The target is a glyoxalase/bleomycin resistance protein/dioxygenase superfamily protein from Virgibacillus.

Target sequence: MAFYYEKLDHVQLTAPKDEEQTAKAIYVHVLGFKEMNKPENLQKNGGIWLQSGDVHIHICVEEPFVPARKAHPAIYVKHLDELKQYLQDHDVAYLEDERWPNYKRFYVSDPFGNRLEFLEKS

Starting nanobody, numbered sequentially along the chain: DVQLQESGGGLVQAGGSLRLSCAASGSISDFNNVGWWRQAPGKEREFVARIISNGLKFLADSVKGRFTISIDSAENTLALQMNRLKPEDTAVYYCFALDGEKYWGQGTQVTVSS

Predicted complex (target, then binder):
């Protein structure tokens, strides 16, 4: 084939209108993502763009807003046990899942009901 | 057409407590998100607390440790317990529900005097 898929460039999640500060509280101030500048022509649409290393998340406004029930990003984390301890220390709820052999993983919900999966190969 | 009605606001001295209630025309447990926002004079409306559909609770940093949000399923009401109130908590408090659209109550005034 004359093309190939190189990488996942970003993941888009949605949020209700006027909740950028709510999103920053969890993604920036707790989870440690950096808020990135959006192109000027997209800034009036609301939302925020987030980055940590090669992990890019776009939080976009959706009206009407309904969180996905199952669809979610999965983020590979080096030193996942350190992240788990960090979440405990910050009173962030997580749900462990041991059903996938040879992987550690757990889920975190954001304030909108979006699910995030964090995993590391054992 | 979700209708929300707040009650329990009033005047209280700093350090005191108030409990706000919000009654809904539909079942509160059926919404994606329910919670409280507040607006002080001359300021934008700000997030206070919410409960999402899986039961997890989120509170603004400014109220963590002082406010508690809960649902009374038997009474079909959303409650906000506000302890150790400060003058900075003075605002109109709005109940909200999210079911595709945001629905707002009329608001209840909370005034905290020094």
């Amino acid at each position: 084939m004359a093309f190939y898929y190189e990488k996942l460039d970003h993941v888009q999640l949605t949020a209700p209108k006027d909740e950028e500060q709510t999103a920053k509280a969890i993604y920036v101030h707790v989870l440690g993502f950096k808020e990135m500048n959006k192109p000027e022509n997209l800034q009036k649409n609301g939302g925020i763009w987030l980055q940590s290393g090669d992990v890019h998340i776009h939080i976009c406004v959706e009206e009407p807003f309904v969180p996905a029930r199952k669809a979610h990003p999965a983020i590979y984390v080096k030193h996942l046990d350190e992240l788990k301890q960090y979440l405990q220390d910050h009173d962030v709820a997580y749900l462990e899942d041991e059903r996938w052999p040879n992987y550690k993983r757990f889920y975190v919900s954001d304030p909108f009901g979006n699910r995030l999966e964090f995993l590391e190969k054992s | 057409d979700v209708q929300l009605q707040e009650s329990g606001g009033g005047l209280v001295q700093a350090g005191g407590s108030l409990r706000l209630s919000c009654a809904a025309s539909g079942s509160i447990s059926d919404f994606n998100n329910v919670g409280w926002w507040r607006q002080a004079p001359g300021k934008e409306r700000e997030f206070v607390a919410r409960i999402i559909s899986n039961g997890l609770k989120f509170l603004a940093d400014s109220v963590k440790g002082r406010f508690t949000i809960s649902i009374d399923s038997a009474e079909n009401t959303l409650a906000l317990q506000m302890n150790r109130l400060k003058p900075e908590d003075t605002a109109v408090y709005y109940c909200f529900a999210l079911d595709g659209e945001k629905y707002w109550g009329q608001g209840t005034q909370v005034t905290v005097s020094s």

All structures and binding outcomes here are computed predictions, and none has been checked by experiment.

The first mutant changes the nanobody in two places, N to D at position 32 in CDR1 and D to R at position 99 in CDR3. Relative to the starting design, it is predicted to bind better. Binder D32 rests against target P67 just as the asparagine does, and position 99 makes no lasting contact with the target as either residue. Binder N33, meanwhile, loses its hydrogen bond to the backbone of target P111. The contacts do not explain the gain, and it cannot be assigned to either substitution alone. This mutant becomes the template, the best design so far, on which further substitutions are made.

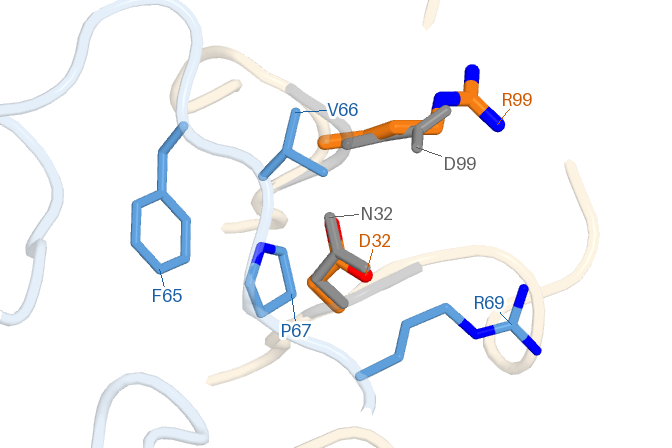
N to D at position 32 and D to R at position 99 are shown with target F65, V66, P67 and R69, with old side chains in gray, new ones in orange and target residues in blue. The close-ups each come from a single predicted structure, whose polar contacts are dashed; some don't hold up in repeat predictions, and the text doesn't count them.

The double substitution of R to I at position 50 and F to W at position 58, both in CDR2, severely compromises predicted affinity for the target. In the template, binder R50 forms a salt bridge with target E19 and lies against P111, while binder F58 covers target S109, D110 and P111. The mutant cannot be placed on the target with confidence. Isoleucine has no charge to pair with E19, and tryptophan needs more room than phenylalanine, so either could contribute. The template is unchanged.

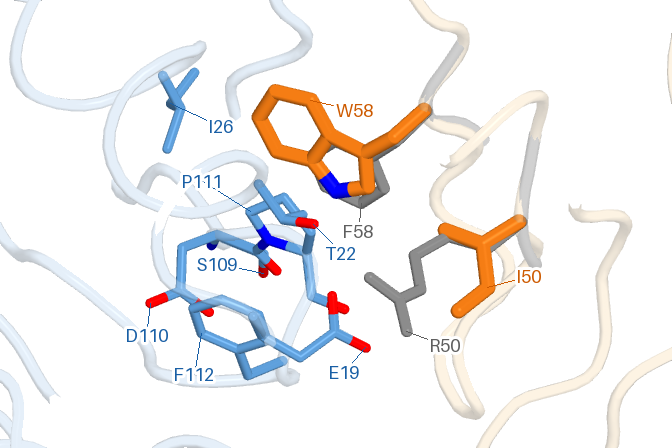
R to I at position 50 and F to W at position 58 are superimposed on the template's pose, near target E19, S109, D110 and P111.

With F to W at position 58 alone, the modelled interaction with the target suffers. The tryptophan keeps the phenylalanine's contacts with target S109, D110 and P111, reaches further to I26 and V92, and hydrogen bonds to the backbone of S109 and D110. These additions do not account for the decline, though the larger ring may fit the site less comfortably. The loss is milder than in the double mutant, which suggests that removing R50 does harm of its own. F58 stays.

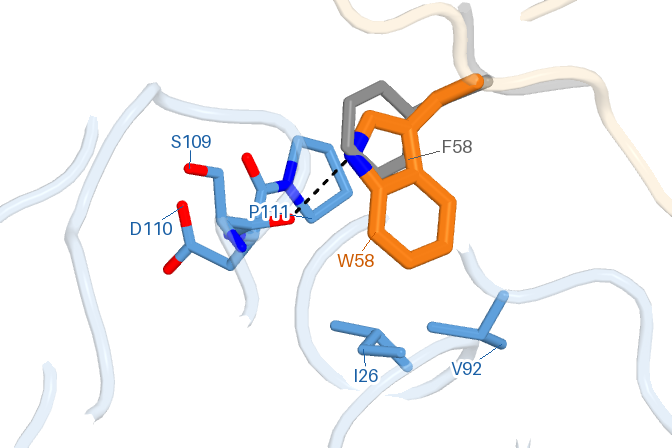
F to W at position 58 is shown with target I26, V92, S109, D110 and P111.

Relative to the template, the mutant with L to D at position 98 in CDR3 is expected to bind far worse. Binder L98 sits against target P16 and F65, a nonpolar pair, and the aspartate mutant has no reliable bound arrangement. A likely reason is that a carboxylate pressed against a proline and a phenyl ring gives up its water without finding a polar partner. The leucine is retained.

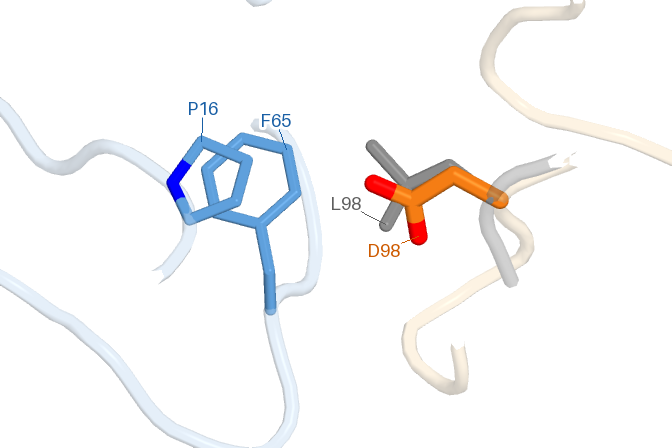
L to D at position 98 is superimposed on the template's pose, beside target P16 and F65.

Combining L to A at position 56 in CDR2 with L to Q at position 98 greatly weakens predicted affinity. Binder L56 only grazes target A93 and S109, and alanine gives up even that. Q98 still lies against target P16 and F65, but brings a polar amide to their nonpolar surface. Further along CDR3, binder K102 loses both its packing and its salt bridge with target E19. A poorer match at position 98 may unsettle the loop, although a contribution from position 56 cannot be excluded. Neither substitution is kept.

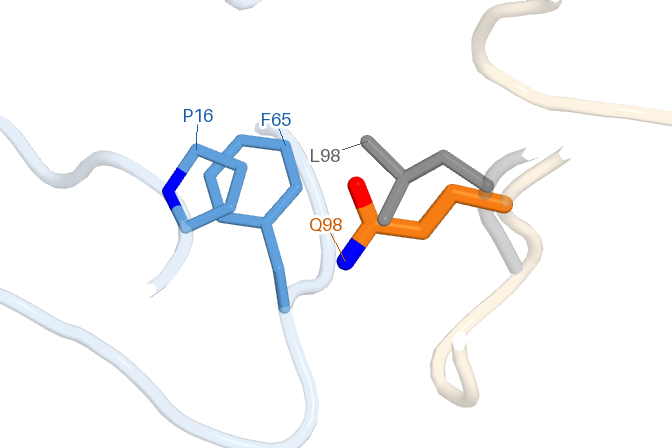
L to Q at position 98 is shown with target P16 and F65.

With I to L at position 28 in CDR1 and L to N at position 98, the computed interaction suffers badly. Binder I28 has no persistent contact with the target, whereas L98 touches target P16 and F65, and the mutant yields no trustworthy complex. Suspicion falls mainly on the asparagine, because this is the third polar replacement at position 98 to accompany a large loss. The pair does not prove it, however, and the template stands.

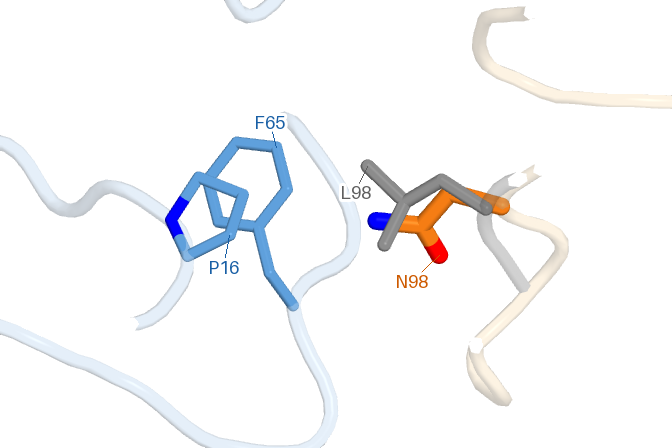
L to N at position 98 is shown with target P16 and F65.

Relative to the template, the mutant with L to I at position 98 is predicted to bind better. Isoleucine meets the same target residues as leucine, P16 and F65, and binder N33 regains its hydrogen bond to the backbone of target P111. Unlike aspartate, glutamine and asparagine, isoleucine keeps this contact nonpolar. Its branch lies closer to the backbone than that of leucine, which may improve the fit or steady the start of CDR3. The mutant becomes the template, now carrying D32, I98 and R99.

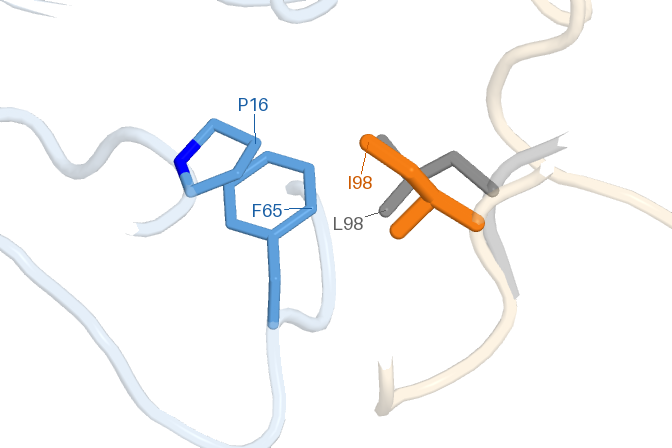
L to I at position 98 is shown with target P16 and F65.

The pairing of N to H at position 33 in CDR1 and G to S at position 100 in CDR3 sharply lowers predicted affinity. Binder H33 trades the asparagine's hydrogen bond to the backbone of target P111 for one to the backbone of F112, and it presses against P16, F65 and F112. Binder S100 preserves the glycine's backbone-to-backbone hydrogen bond with target F65. In CDR2, however, R50 loses a hydrogen bond to the backbone of target P111, and I52 no longer rests on that proline. The bulkier histidine may shift the binder, or the loop may need glycine's flexibility, and this mutant cannot separate the two. Both substitutions are dropped.

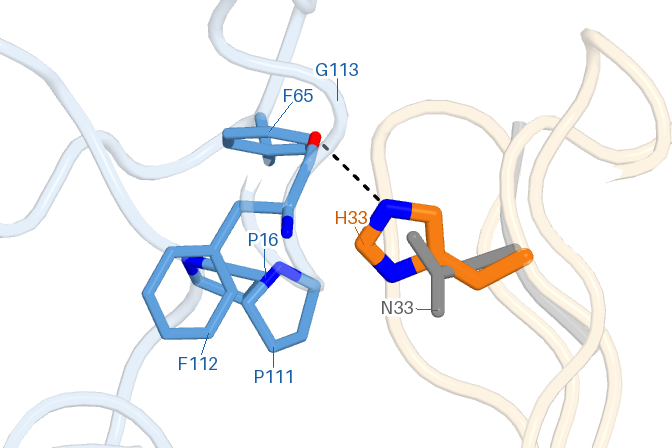
N to H at position 33 is shown with target P16, F65, P111, F112 and G113.

With E to T at position 101 in CDR3, the predicted interaction is essentially unaffected. Binder E101 only brushes target P64, while threonine forms a hydrogen bond with target E63. A neutral hydroxyl is a more natural neighbor for that glutamate than another negative charge. At the same time, binder R50 loses its hydrogen bond to the backbone of target P111, so the changes may offset each other. With no clear gain, the template keeps E101.

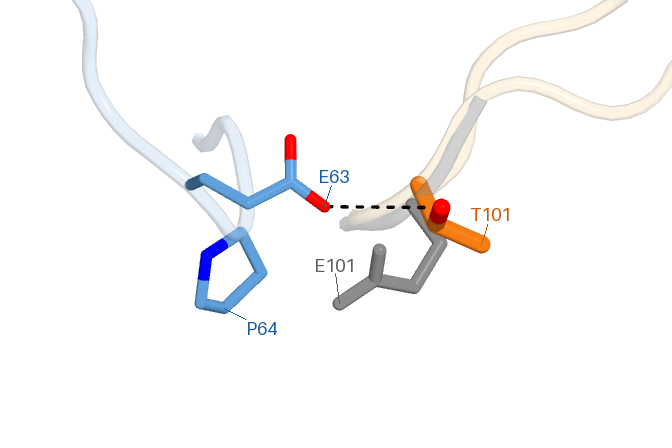
E to T at position 101 is shown with target E63 and P64.

Relative to the template, the mutant with I to L at position 28 is expected to bind about the same. Neither side chain makes steady contact with the target, and the two are alike in size and chemistry. The hydrogen bond from binder N33 to the backbone of target P111 disappears at no evident cost. This result also supports the view that N98 is the damaging substitution in the earlier mutant that pairs it with L28. The template keeps I28.

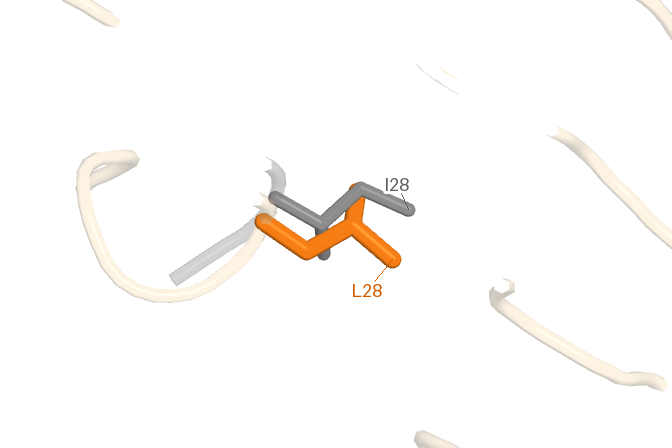
I to L at position 28 is shown, with no target residue near enough to be drawn.

The combination of N to W at position 33 and G to L at position 100 strongly compromises predicted affinity. In the template, binder N33 and G100 hydrogen bond to the backbone of target P111 and F65, respectively. No dependable pose emerges for the mutant. Both substitutions add considerable bulk where the binder comes close to the target's main chain, so crowding at either site is plausible. The mutant is set aside.

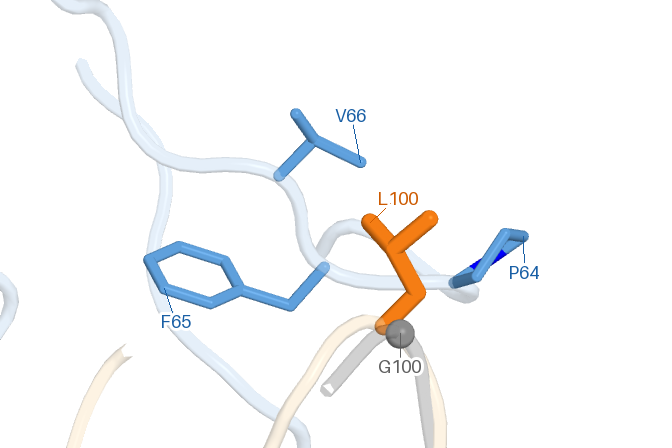
G to L at position 100 is superimposed on the template's pose, near target P64, F65 and V66.

With G to S at position 100 and K to L at position 102, both in CDR3, the modelled interaction suffers heavily. Binder K102 normally forms a salt bridge with target E19 and a hydrogen bond to the backbone of K17. A leucine side chain can do neither, and the mutant's placement on the target is uncertain. Losing the lysine's amino group is a reasonable explanation, but S100 also appears in an earlier mutant that fares poorly and may share the blame. The template retains G100 and K102.

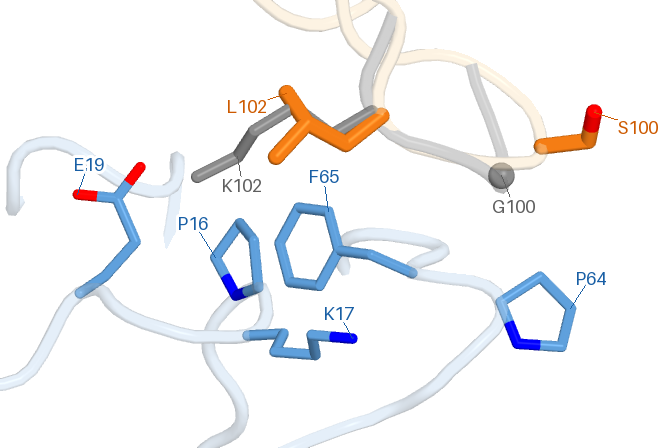
G to S at position 100 and K to L at position 102 are superimposed on the template's pose, near target K17, E19, P64 and F65.

Relative to the template, the mutant with D to S at position 32 and G to L at position 100 is predicted to bind far worse. Binder S32 still touches target P67, and L100 keeps the backbone hydrogen bond with target F65 while adding contact with P64. Binder N33 and R50 both lose their hydrogen bonds to the backbone of target P111. The bond to F65 evidently can survive a side chain at position 100, so any advantage of glycine may lie in the loop shape it allows. The effect of losing D32 remains unresolved, and neither substitution is adopted.

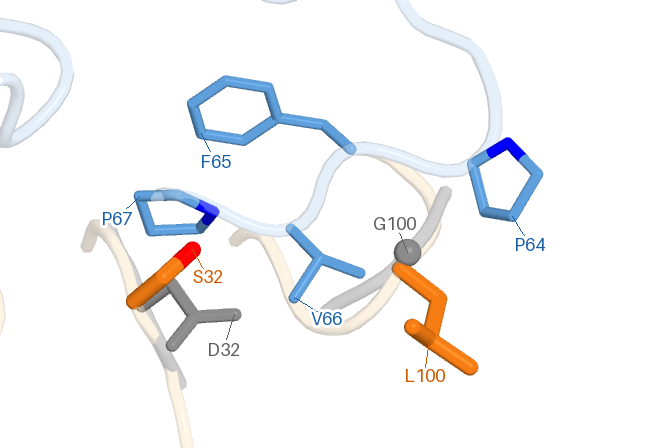
D to S at position 32 and G to L at position 100 are shown with target P64, F65, V66 and P67.

The double substitution of G to D at position 100 and E to Y at position 101 reduces predicted affinity. Binder D100 maintains the backbone hydrogen bond with target F65, and Y101 lies against target E63 and P64, where the glutamate has only a glancing contact with P64. Binder R50 loses its hydrogen bond to the backbone of target P111. The decline is smaller than in the earlier mutants at position 100, but it again accompanies removal of the glycine, and the tyrosine's added contact does not prevent it. The template stays as it is.

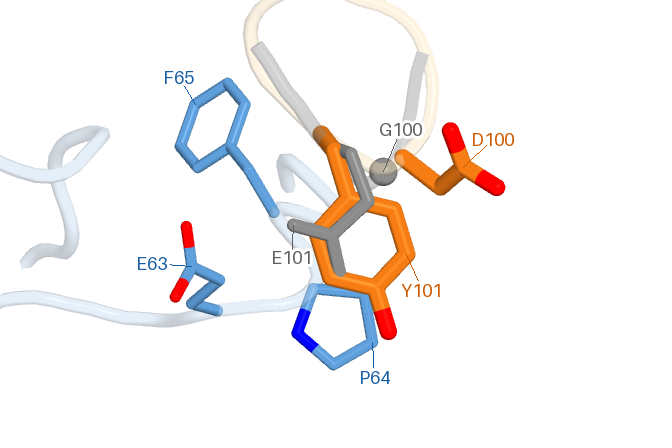
G to D at position 100 and E to Y at position 101 are shown with target E63, P64 and F65.

With D to S at position 32 and N to R at position 33, the computed interaction deteriorates sharply. The template's D32 rests on target P67 and its N33 bonds to the backbone of target P111, but the mutant has no convincing bound pose. Arginine follows histidine and tryptophan as a larger residue at position 33 in a poorly performing mutant, which suggests limited room there. S32 is also present in an earlier large loss, so the cause is uncertain. Neither is carried forward.

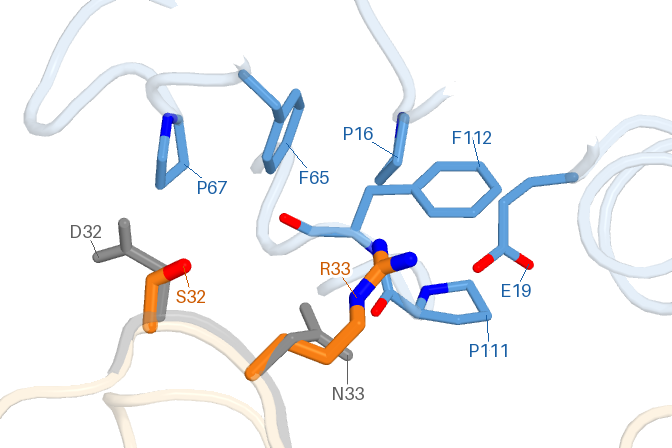
D to S at position 32 and N to R at position 33 are superimposed on the template's pose, near target F65, P67, P111 and F112.

Relative to the template, the mutant with F to L at position 58 is expected to bind far worse. Binder F58 lies against target D110 and P111, and with leucine the complex can no longer be modelled confidently. Aromatic rings stack well on proline and on peptide backbone, whereas leucine is smaller and has no flat face. Taken with the tryptophan result, this suggests that the site prefers a ring of about phenylalanine's size. F58 is kept.

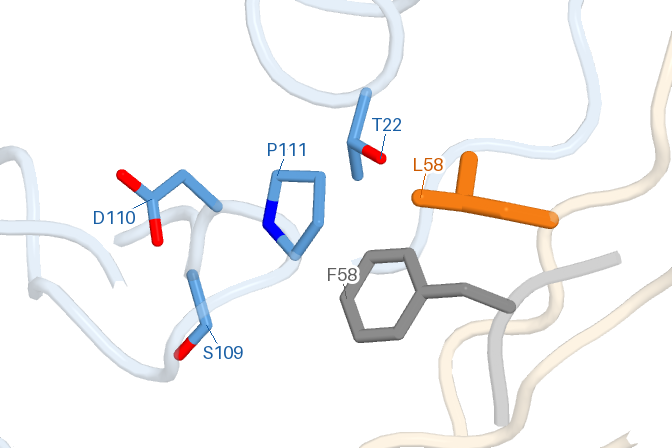
F to L at position 58 is shown with target T22, S109, D110 and P111.

The R to K substitution at position 50 greatly compromises predicted affinity. Lysine reproduces the arginine's salt bridge with target E19, its hydrogen bond to the backbone of P111 and its packing on that proline. Elsewhere, binder N33 loses its bond to target P111, and framework residue W37 comes away from target E19. These changes hardly explain so large a loss. Positive charge alone appears insufficient, and arginine's broad, flat guanidinium group may hold E19 and P111 in a better geometry. The template keeps R50.

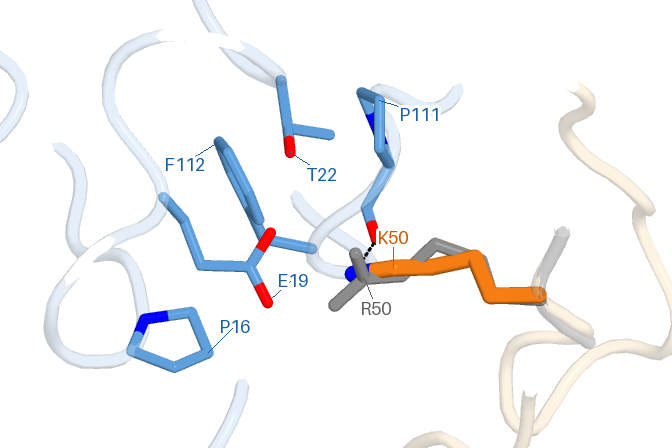
R to K at position 50 is shown with target P16, E19, T22, P111 and F112.

With L to N at position 56 and G to M at position 100, the predicted interaction suffers severely. In the template, binder L56 makes only light contact with target A93 and S109, while G100 pairs with the backbone of target F65. The mutant does not settle into a credible pose. Methionine extends the run of losses that accompany replacing the glycine, although both mutants that alter L56 also fare badly. The template is unchanged.

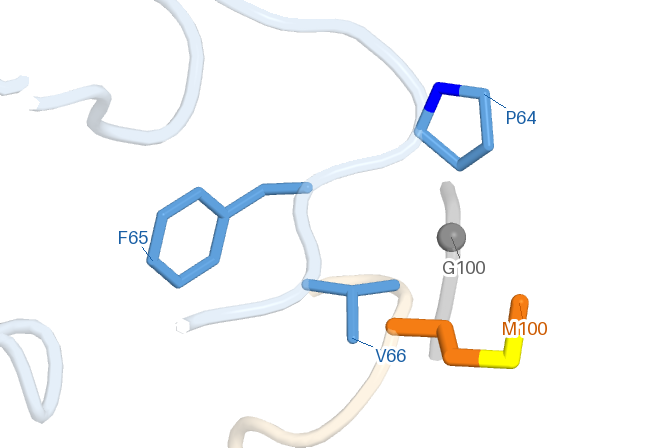
G to M at position 100 is shown with target P64, F65 and V66.

Relative to the template, the mutant with N to A at position 33 and E to T at position 101 is predicted to bind better. Binder A33 gives up the hydrogen bond to the backbone of target P111 and makes no steady contact, while T101 again hydrogen bonds to target E63. Binder W37 loses contact with target E19, I52 leaves target P111, and R50 loses its hydrogen bond to that proline's backbone, so the contacts alone do not explain the gain. Since T101 by itself makes little difference, the benefit likely comes from A33 or from the combination. A small side chain may relieve crowding, which would fit the results with histidine, tryptophan and arginine. Both substitutions are kept.

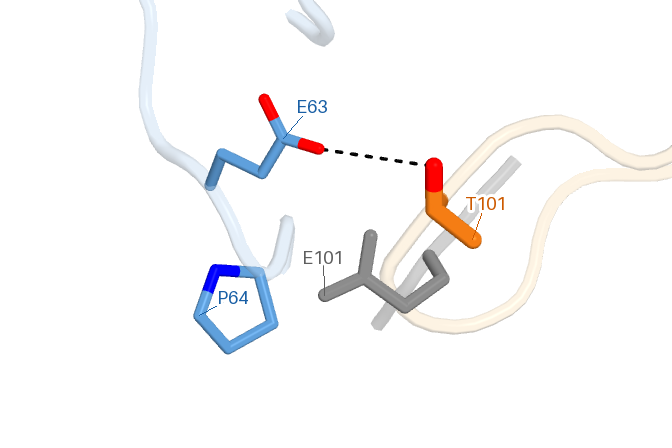
E to T at position 101 is shown with target E63 and P64.

This mutant is the best design overall. It carries D32, A33, I98, R99 and T101, has a confidently modelled interface, and is predicted to bind far better than the starting nanobody.

Final sequence: DVQLQESGGGLVQAGGSLRLSCAASGSISDFDAVGWWRQAPGKEREFVARIISNGLKFLADSVKGRFTISIDSAENTLALQMNRLKPEDTAVYYCFAIRGTKYWGQGTQVTVSS

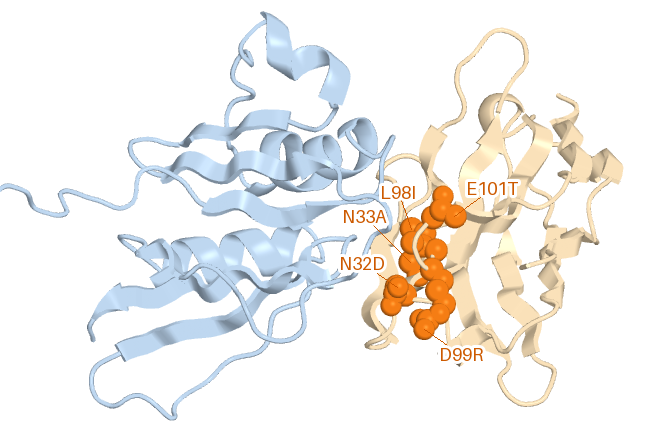
The final complex is shown with the target in pale blue, the binder in pale orange and the side chains that differ from the start as orange spheres.

The predictions favor a binder that meets target E19 with positive charge from both R50 and K102, the latter also bonding to the backbone of target K17. Position 50 appears to need arginine specifically, while the evidence for K102 comes only from a double mutant. Against target S109, D110 and P111, they favor phenylalanine at position 58 over either a larger ring or an aliphatic chain. Position 98 does best with a nonpolar side chain, preferably isoleucine, which rests on target P16 in the final design. Glycine is the safest choice at position 100, where the backbone pairs with target F65, although every replacement there comes with a second substitution.

Around these positions, the predictions favor a small residue at position 33 together with threonine at 101, facing target E63. D32, against target P67, and R99 are supported only as a pair. The changes to avoid are polar or charged residues at position 98, bulk at 33, side chains at 100, and loss of the basic residues beside target E19. Extra contacts are a poor guide on this target, since several mutants that add them are predicted to bind worse.